Biochemist: The target is a PadR N-terminal domain-containing transcription regulator from Streptococcus suis.

Its sequence is: MPKQRILPHIILGIMGASGQMVTGKQITDYVQRDLGEFWQVAHSQVYPELKRMTKEELITCHAVPGNEKEKQYAMTATGRQILDEWLSIPNEETPQQRDLFSIKMFFYP

The starting minibinder, 63 residues long, is: DDIIRRILSPEEYREFEEMAKNAPNMSKKELIKYFLKFQKIAEEKGSDELYKAIMKTFIRFLQ

What is the site like?

Structural biologist: The target's Phe38, Phe101, Met105 and Phe106 offer a hydrophobic surface, accompanied by acidic Asp34, Glu37 and Asp99, basic Arg98, and a loop around Asn91. The binder meets it with helices 3 and 4. All structures and binding changes here are computed, not measured. Each design is compared with the template, meaning the best design so far.

Biochemist: Is the Ile32Ala + Leu36Lys design predicted to bind more strongly?

Structural biologist: Yes, it appears to, and it becomes the template. On helix 3, the smaller Ala32 still touches the target's Phe38 and Phe106 but gives up Met105. Lys36 lies against target Phe38 and Ser102 as leucine did, presumably using its hydrocarbon stem. Binder Lys29 trades a salt bridge with target Asp34 for a hydrogen bond to the target's Arg33 backbone and contact with Phe106. The helix may settle better, though neither mutation can be credited alone.

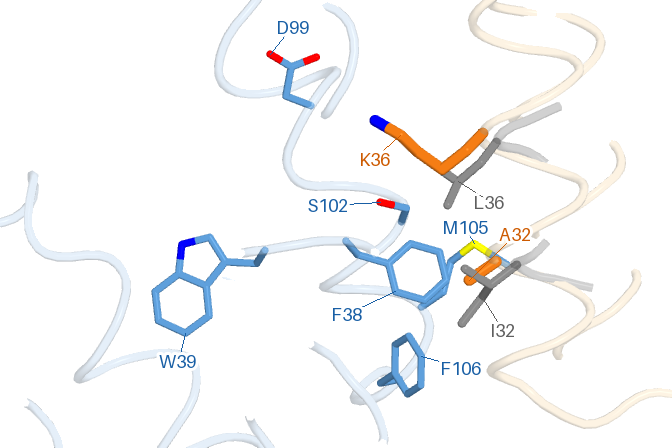
Ile32Ala + Leu36Lys, with old side chains gray, new ones orange, and target residues including Phe38, Ser102 and Phe106 blue. Each close-up shows one of several predicted models, with close polar atoms joined by dashes; the description keeps to bonds found in a majority of the models.

Biochemist: After Phe35His + Leu62Tyr, how well does it bind?

Structural biologist: Probably far less well. In the template, Phe35 rests on target Phe101, Ser102 and Met105, and Leu62 also meets Met105. More polar groups may suit that greasy patch poorly, but no reliable complex emerges to check.

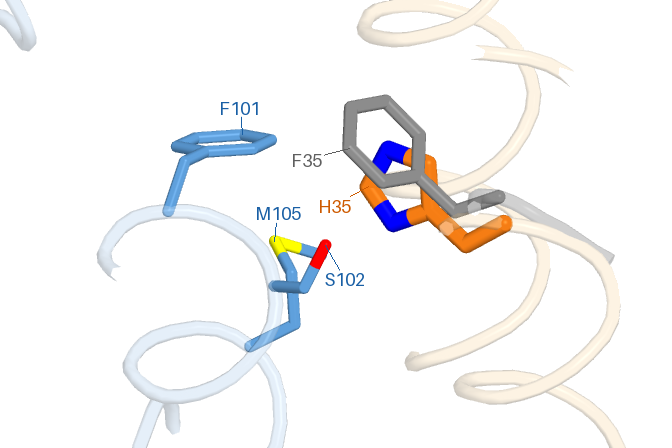
Phe35His beside target Phe101, Ser102 and Met105.

Biochemist: Is Lys33Gln + Glu43His an upgrade?

Structural biologist: No, a large predicted downgrade, with the binder's placement uncertain. Glutamine cannot keep Lys33's salt bridge to target Glu37. That loss might outweigh any relief from removing Glu43's negative charge near target Asp99.

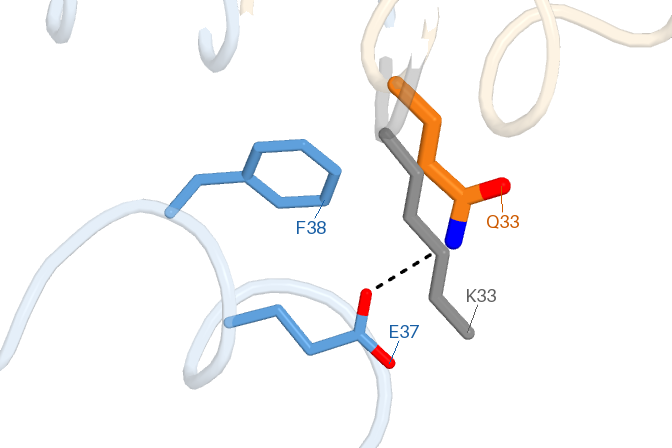
Lys33Gln beside target Glu37 and Phe38.

Biochemist: Is Lys28His + Tyr51Asn predicted to strengthen binding?

Structural biologist: No, it appears to weaken it greatly. Lys28 leans on target Phe106, while Tyr51 on helix 4 lies against target Glu92 and Arg98. Shorter replacements may not reach, although their contacts cannot be predicted reliably.

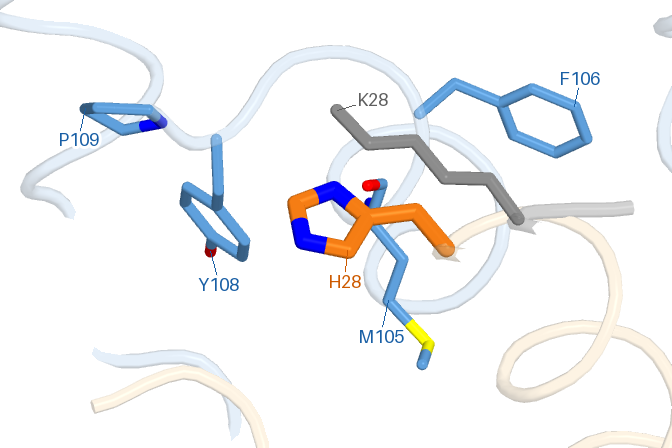
Lys28His near target Met105, Phe106 and Tyr108.

Biochemist: How does the binder fare after Glu43Lys + Asp48Glu?

Structural biologist: It probably binds much less well, and it has no dependable docking arrangement. The old contacts don't explain this: lysine should remove the repulsion with target Asp99, and glutamate keeps the charge that pairs Asp48 with target Arg98.

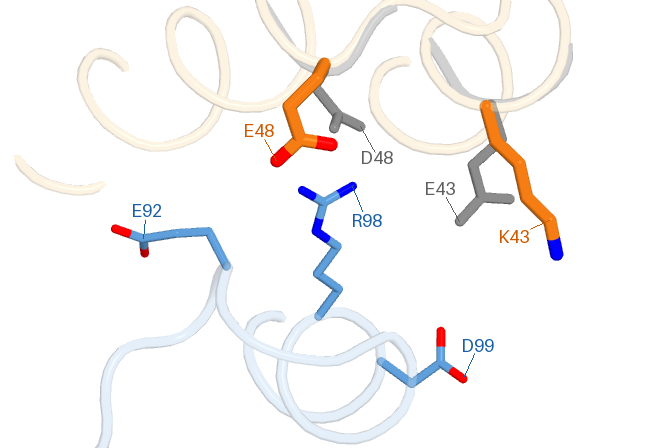
Glu43Lys + Asp48Glu laid onto the template's pose, near target Glu92, Arg98 and Asp99.

Biochemist: Does Asp48Ala + Ile59Ser count as an upgrade?

Structural biologist: No, it is modelled as a steep downgrade, without a trustworthy complex. Alanine cannot form Asp48's salt bridge to target Arg98, and serine lacks the hydrophobic bulk that Ile59 sets against target Phe101. Either loss could matter.

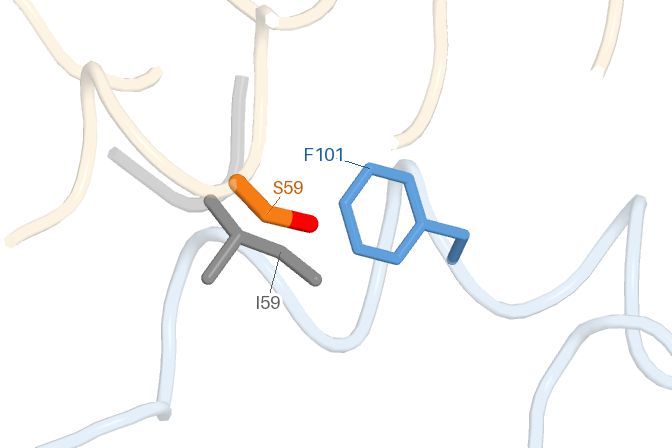
Ile59Ser beside target Phe101.

Biochemist: Is Ala32Trp + Met55Trp expected to bind more tightly?

Structural biologist: No, it appears to bind far more weakly. Ala32 sits against target Phe38 and Phe106, and Met55 against target Asn91, Glu92 and Phe101. Bulky indole rings may crowd either spot, but their positions remain unresolved.

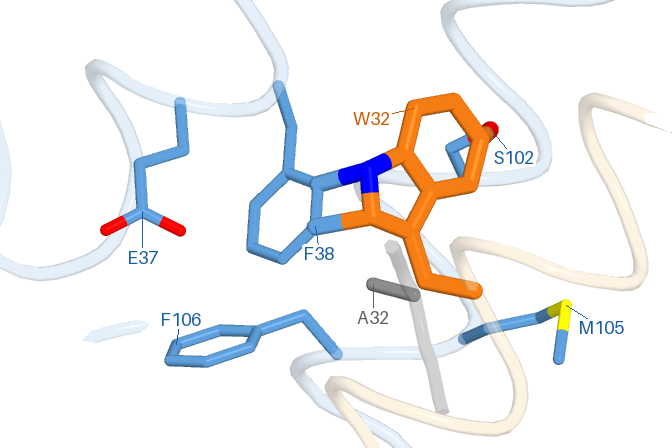
Ala32Trp among target Phe38, Ser102, Met105 and Phe106.

Biochemist: After Lys29Thr + Lys36Thr, how good is binding?

Structural biologist: Probably much poorer. Thr29 only grazes target Phe38 and Phe106, losing lysine's salt bridge to Glu37 and hydrogen bond to the Arg33 backbone. Thr36 scarcely reaches target Phe38 and Ser102. The lysines seem to supply useful length, which short, branched threonine lacks.

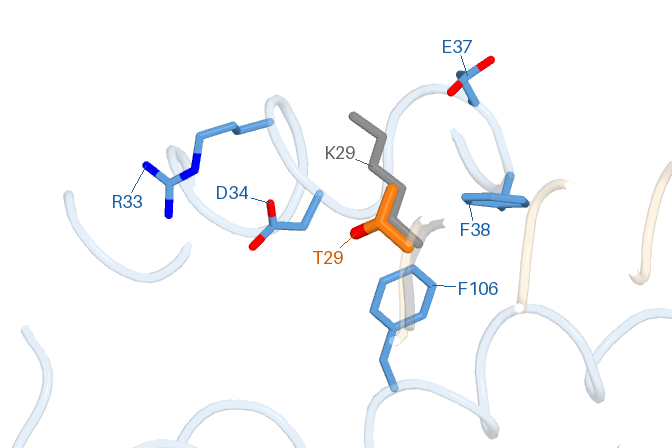
Lys29Thr near target Arg33, Glu37, Phe38 and Phe106.

Biochemist: Is Phe35Tyr + Met55Tyr an upgrade?

Structural biologist: Yes, a large predicted upgrade, and the new template. Tyr35 keeps the packing against target Phe101, Ser102 and Met105 and adds a hydrogen bond to the Arg98 backbone. Tyr55 retains target Asn91, Glu92 and Phe101 and hydrogen-bonds to the Asn91 backbone. Tyrosine plausibly suits these spots because its ring covers hydrophobic surface while its hydroxyl finds a polar partner. Elsewhere, binder Lys36 gains a salt bridge to target Asp99, and binder Lys28 a hydrogen bond to the target's Tyr108 backbone.

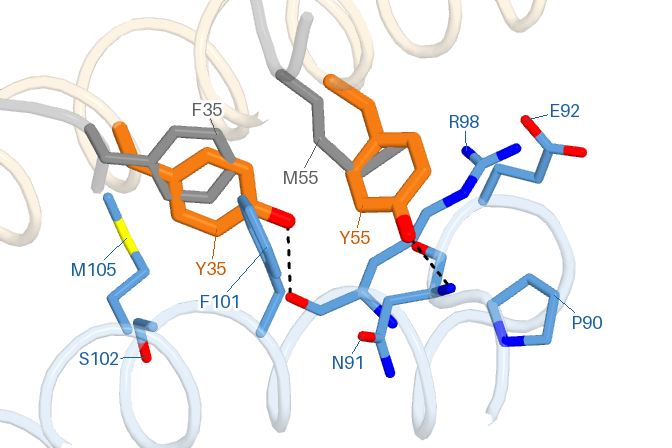
Phe35Tyr + Met55Tyr with target Asn91, Arg98, Phe101 and Met105.

Biochemist: Is Tyr51Met + Phe61Ile predicted to bind more strongly?

Structural biologist: No, apparently much more weakly. Met51 still touches target Arg98 but loses tyrosine's contact with Glu92 and hydrogen bond to the Asn91 backbone. Binder Lys36 also loses its salt bridge. Position 61 has no consistent target contact either way, so I suspect Tyr51Met, though Phe61Ile could disturb the binder's own packing.

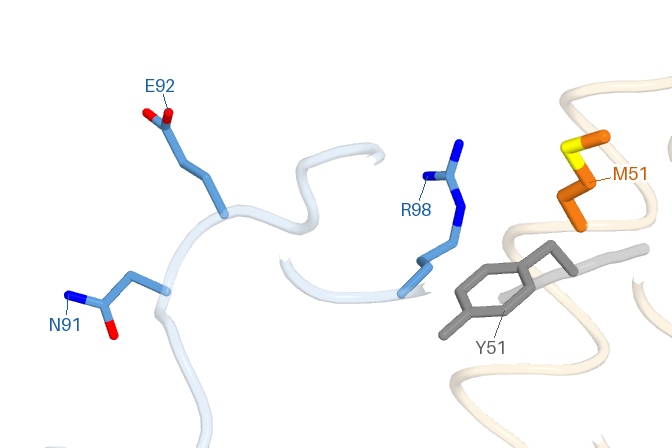
Tyr51Met beside target Asn91, Glu92 and Arg98.

Biochemist: With Lys33Arg + Phe58Trp, how well does it bind?

Structural biologist: Probably better than before, so both mutations join the template. The binder's Arg33 preserves the salt bridge to target Glu37 and the contact with Phe38, and now also packs against Glu37. Trp58 covers target Phe101 and Met105, as phenylalanine did. Larger side chains may fit these surfaces more fully, but their contributions cannot be separated.

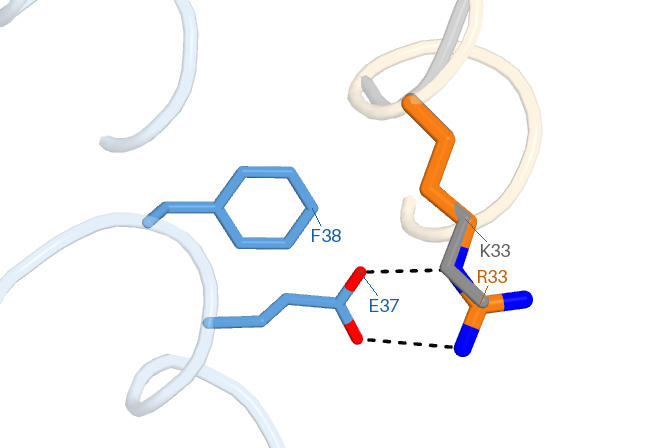
Lys33Arg beside target Glu37 and Phe38.

Biochemist: Would Lys28Glu + Tyr51Met be an upgrade?

Structural biologist: No, a major computed downgrade, with no convincing placement. Lys28 touches target Phe106 and donates a hydrogen bond to the Tyr108 backbone, which charged glutamate cannot do. Methionine likewise cannot replace Tyr51's bond to target Asn91.

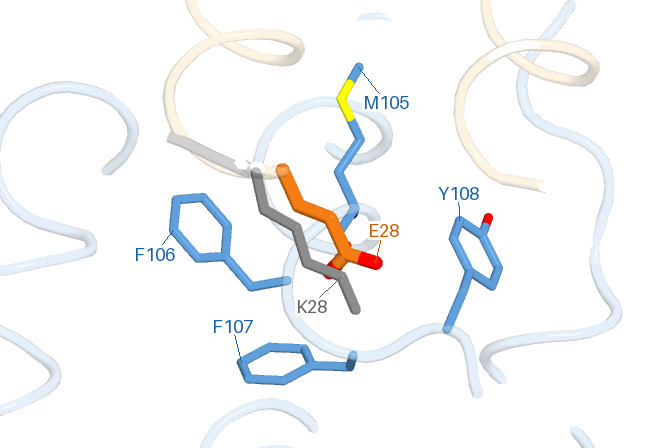
Lys28Glu laid onto the template's pose, near target Phe106 and Tyr108.

Biochemist: Does the prediction show stronger binding for Lys28Tyr + Tyr35Lys?

Structural biologist: No, it looks far weaker, and the new contacts are uncertain. The swap removes the amine that bonds to target Tyr108 and puts a charge where a ring covered target Phe101 and Met105. Burying that charge would probably be costly.

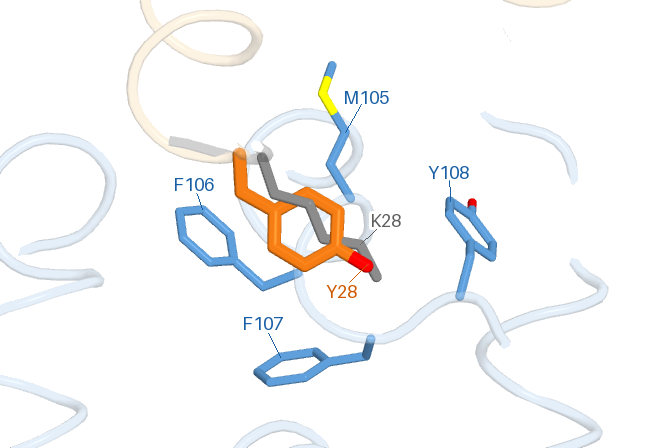
Lys28Tyr laid onto the template's pose, near target Met105, Phe106 and Tyr108.

Biochemist: After Lys28Met + Lys29Asn, how well does the binder hold on?

Structural biologist: Probably far less well, with no clear orientation on the target. Methionine resembles Lys28's stem but lacks its hydrogen-bonding tip. Asparagine is neutral and perhaps too short to reproduce Lys29's contacts with target Glu37, Phe38 and Phe106.

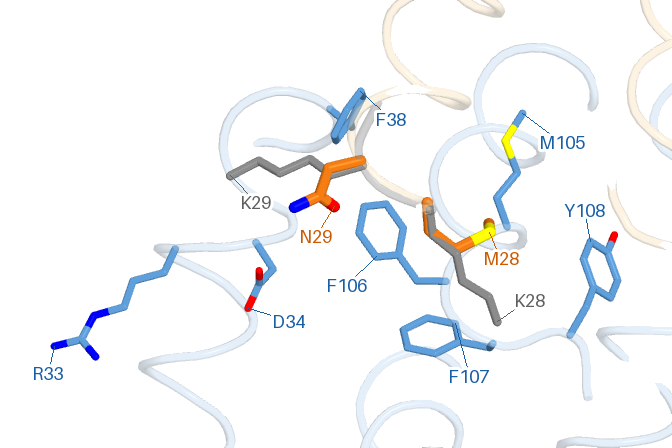
Lys28Met + Lys29Asn laid onto the template's pose, near target Arg33, Phe38, Phe106 and Tyr108.

Biochemist: Is Ala32Gln + Tyr55Ile an upgrade?

Structural biologist: No, a large predicted downgrade. Gln32 exchanges alanine's contact with target Phe38 for Ser102, Met105 and Phe106, even bonding to the Ser102 backbone. Ile55 picks up target Arg98 but loses Phe101 and the Asn91 hydrogen bond. Binder Lys28 loses its hydrogen bond and Lys29 its salt bridge, so the new contacts may come at the expense of more useful ones.

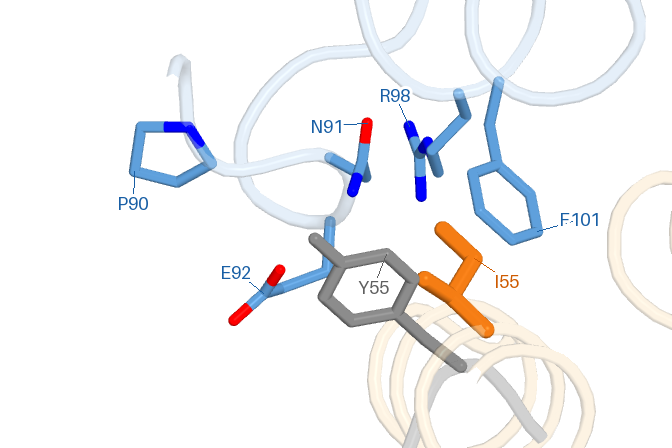
Tyr55Ile among target Asn91, Glu92, Arg98 and Phe101.

Biochemist: Is Lys28Arg + Tyr51Met predicted to tighten binding?

Structural biologist: No, binding appears much weaker. Arg28 keeps lysine's contacts and adds packing and a backbone hydrogen bond with target Met105. Met51, however, retains only target Arg98, and neither it nor binder Tyr55 now bonds to target Asn91. Tyr51Met is the common suspect across several designs, though never tested alone.

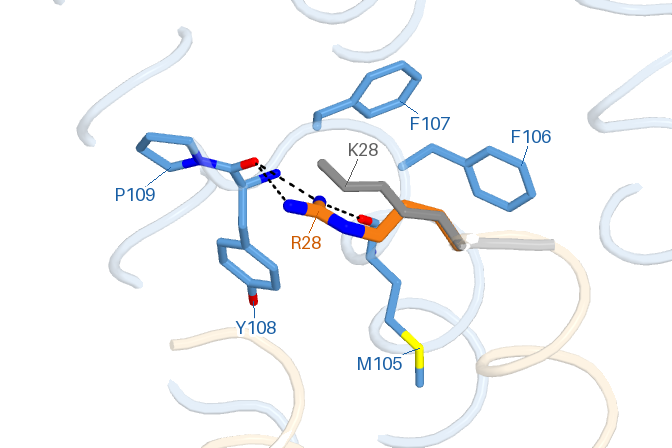
Lys28Arg beside target Met105, Phe106 and Tyr108.

Biochemist: How well does it bind after Ala32Glu + Lys36Glu?

Structural biologist: Probably much less well, and the complex is too uncertain to read. Glu32 would bring a charge to alanine's place against target Phe38, while Glu36 could turn lysine's attraction to target Asp99 into repulsion.

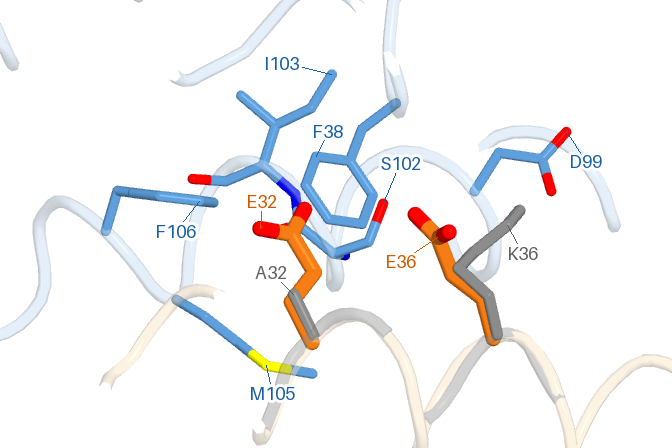
Ala32Glu + Lys36Glu laid onto the template's pose, near target Phe38, Asp99 and Ser102.

Biochemist: Is Ala32Phe + Lys36Arg an upgrade?

Structural biologist: No, the prediction is a severe downgrade, lacking a reliable binding mode. Arginine keeps the charge that pairs Lys36 with target Asp99, so crowding by Phe32 near target Phe38 seems the likelier cause. That fits the poorer showing of every larger residue at 32, although another mutation always accompanies the change.

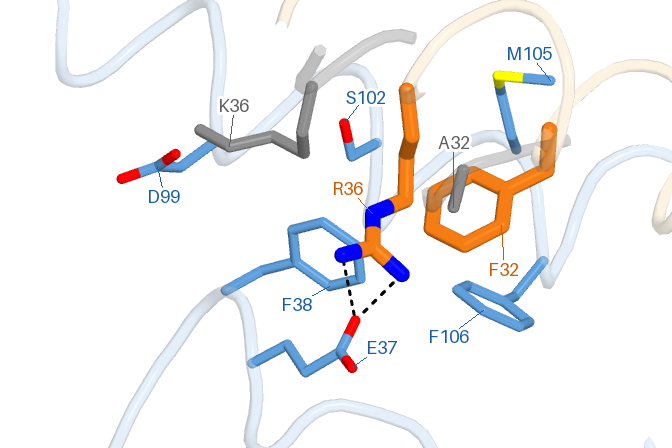
Ala32Phe + Lys36Arg among target Phe38, Asp99, Met105 and Phe106.

Biochemist: Which design is best overall?

Structural biologist: The one carrying Ile32Ala + Lys33Arg + Phe35Tyr + Leu36Lys + Met55Tyr + Phe58Trp. It is predicted to bind far better than the start, with a confidently modelled interface.

Its sequence is: DDIIRRILSPEEYREFEEMAKNAPNMSKKELARYYKKFQKIAEEKGSDELYKAIYKTWIRFLQ

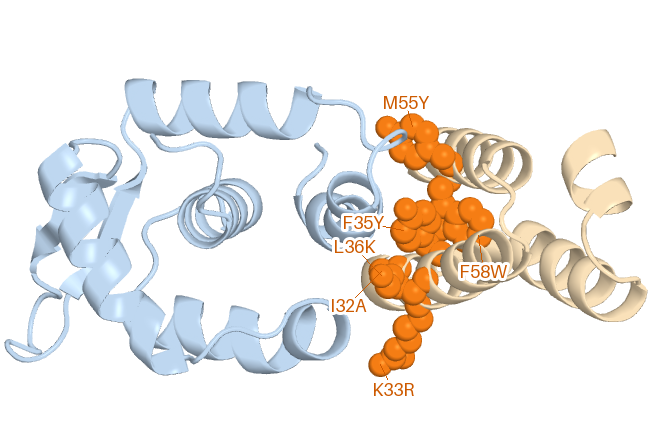
The final complex, with the target pale blue, the binder pale orange, and side chains that differ from the start as orange spheres.

Biochemist: So what does this target want from a binder?

Structural biologist: The predictions favor aromatic side chains over the target's Phe101 and Met105, with hydroxyls where its backbone is within reach. On the binder, that means Tyr35 bonding to target Arg98, Tyr51 and Tyr55 bonding to target Asn91, and Trp58, Ile59 and Leu62 completing the hydrophobic cover.

Along helix 3, they favor a small Ala32 among long, positively charged residues. Lys28 reaches the target's Tyr108 backbone, binder Lys29 and Arg33 pair with target Glu37, and Lys36 pairs with target Asp99, while their stems rest on the target's Phe38 or Phe106. On helix 4, Asp48 complements target Arg98.

They disfavor bulk or charge at binder position 32, shortening or reversing the charge of those lysines, and giving up the tyrosines. Because the mutations come in pairs, each single-position preference remains an inference.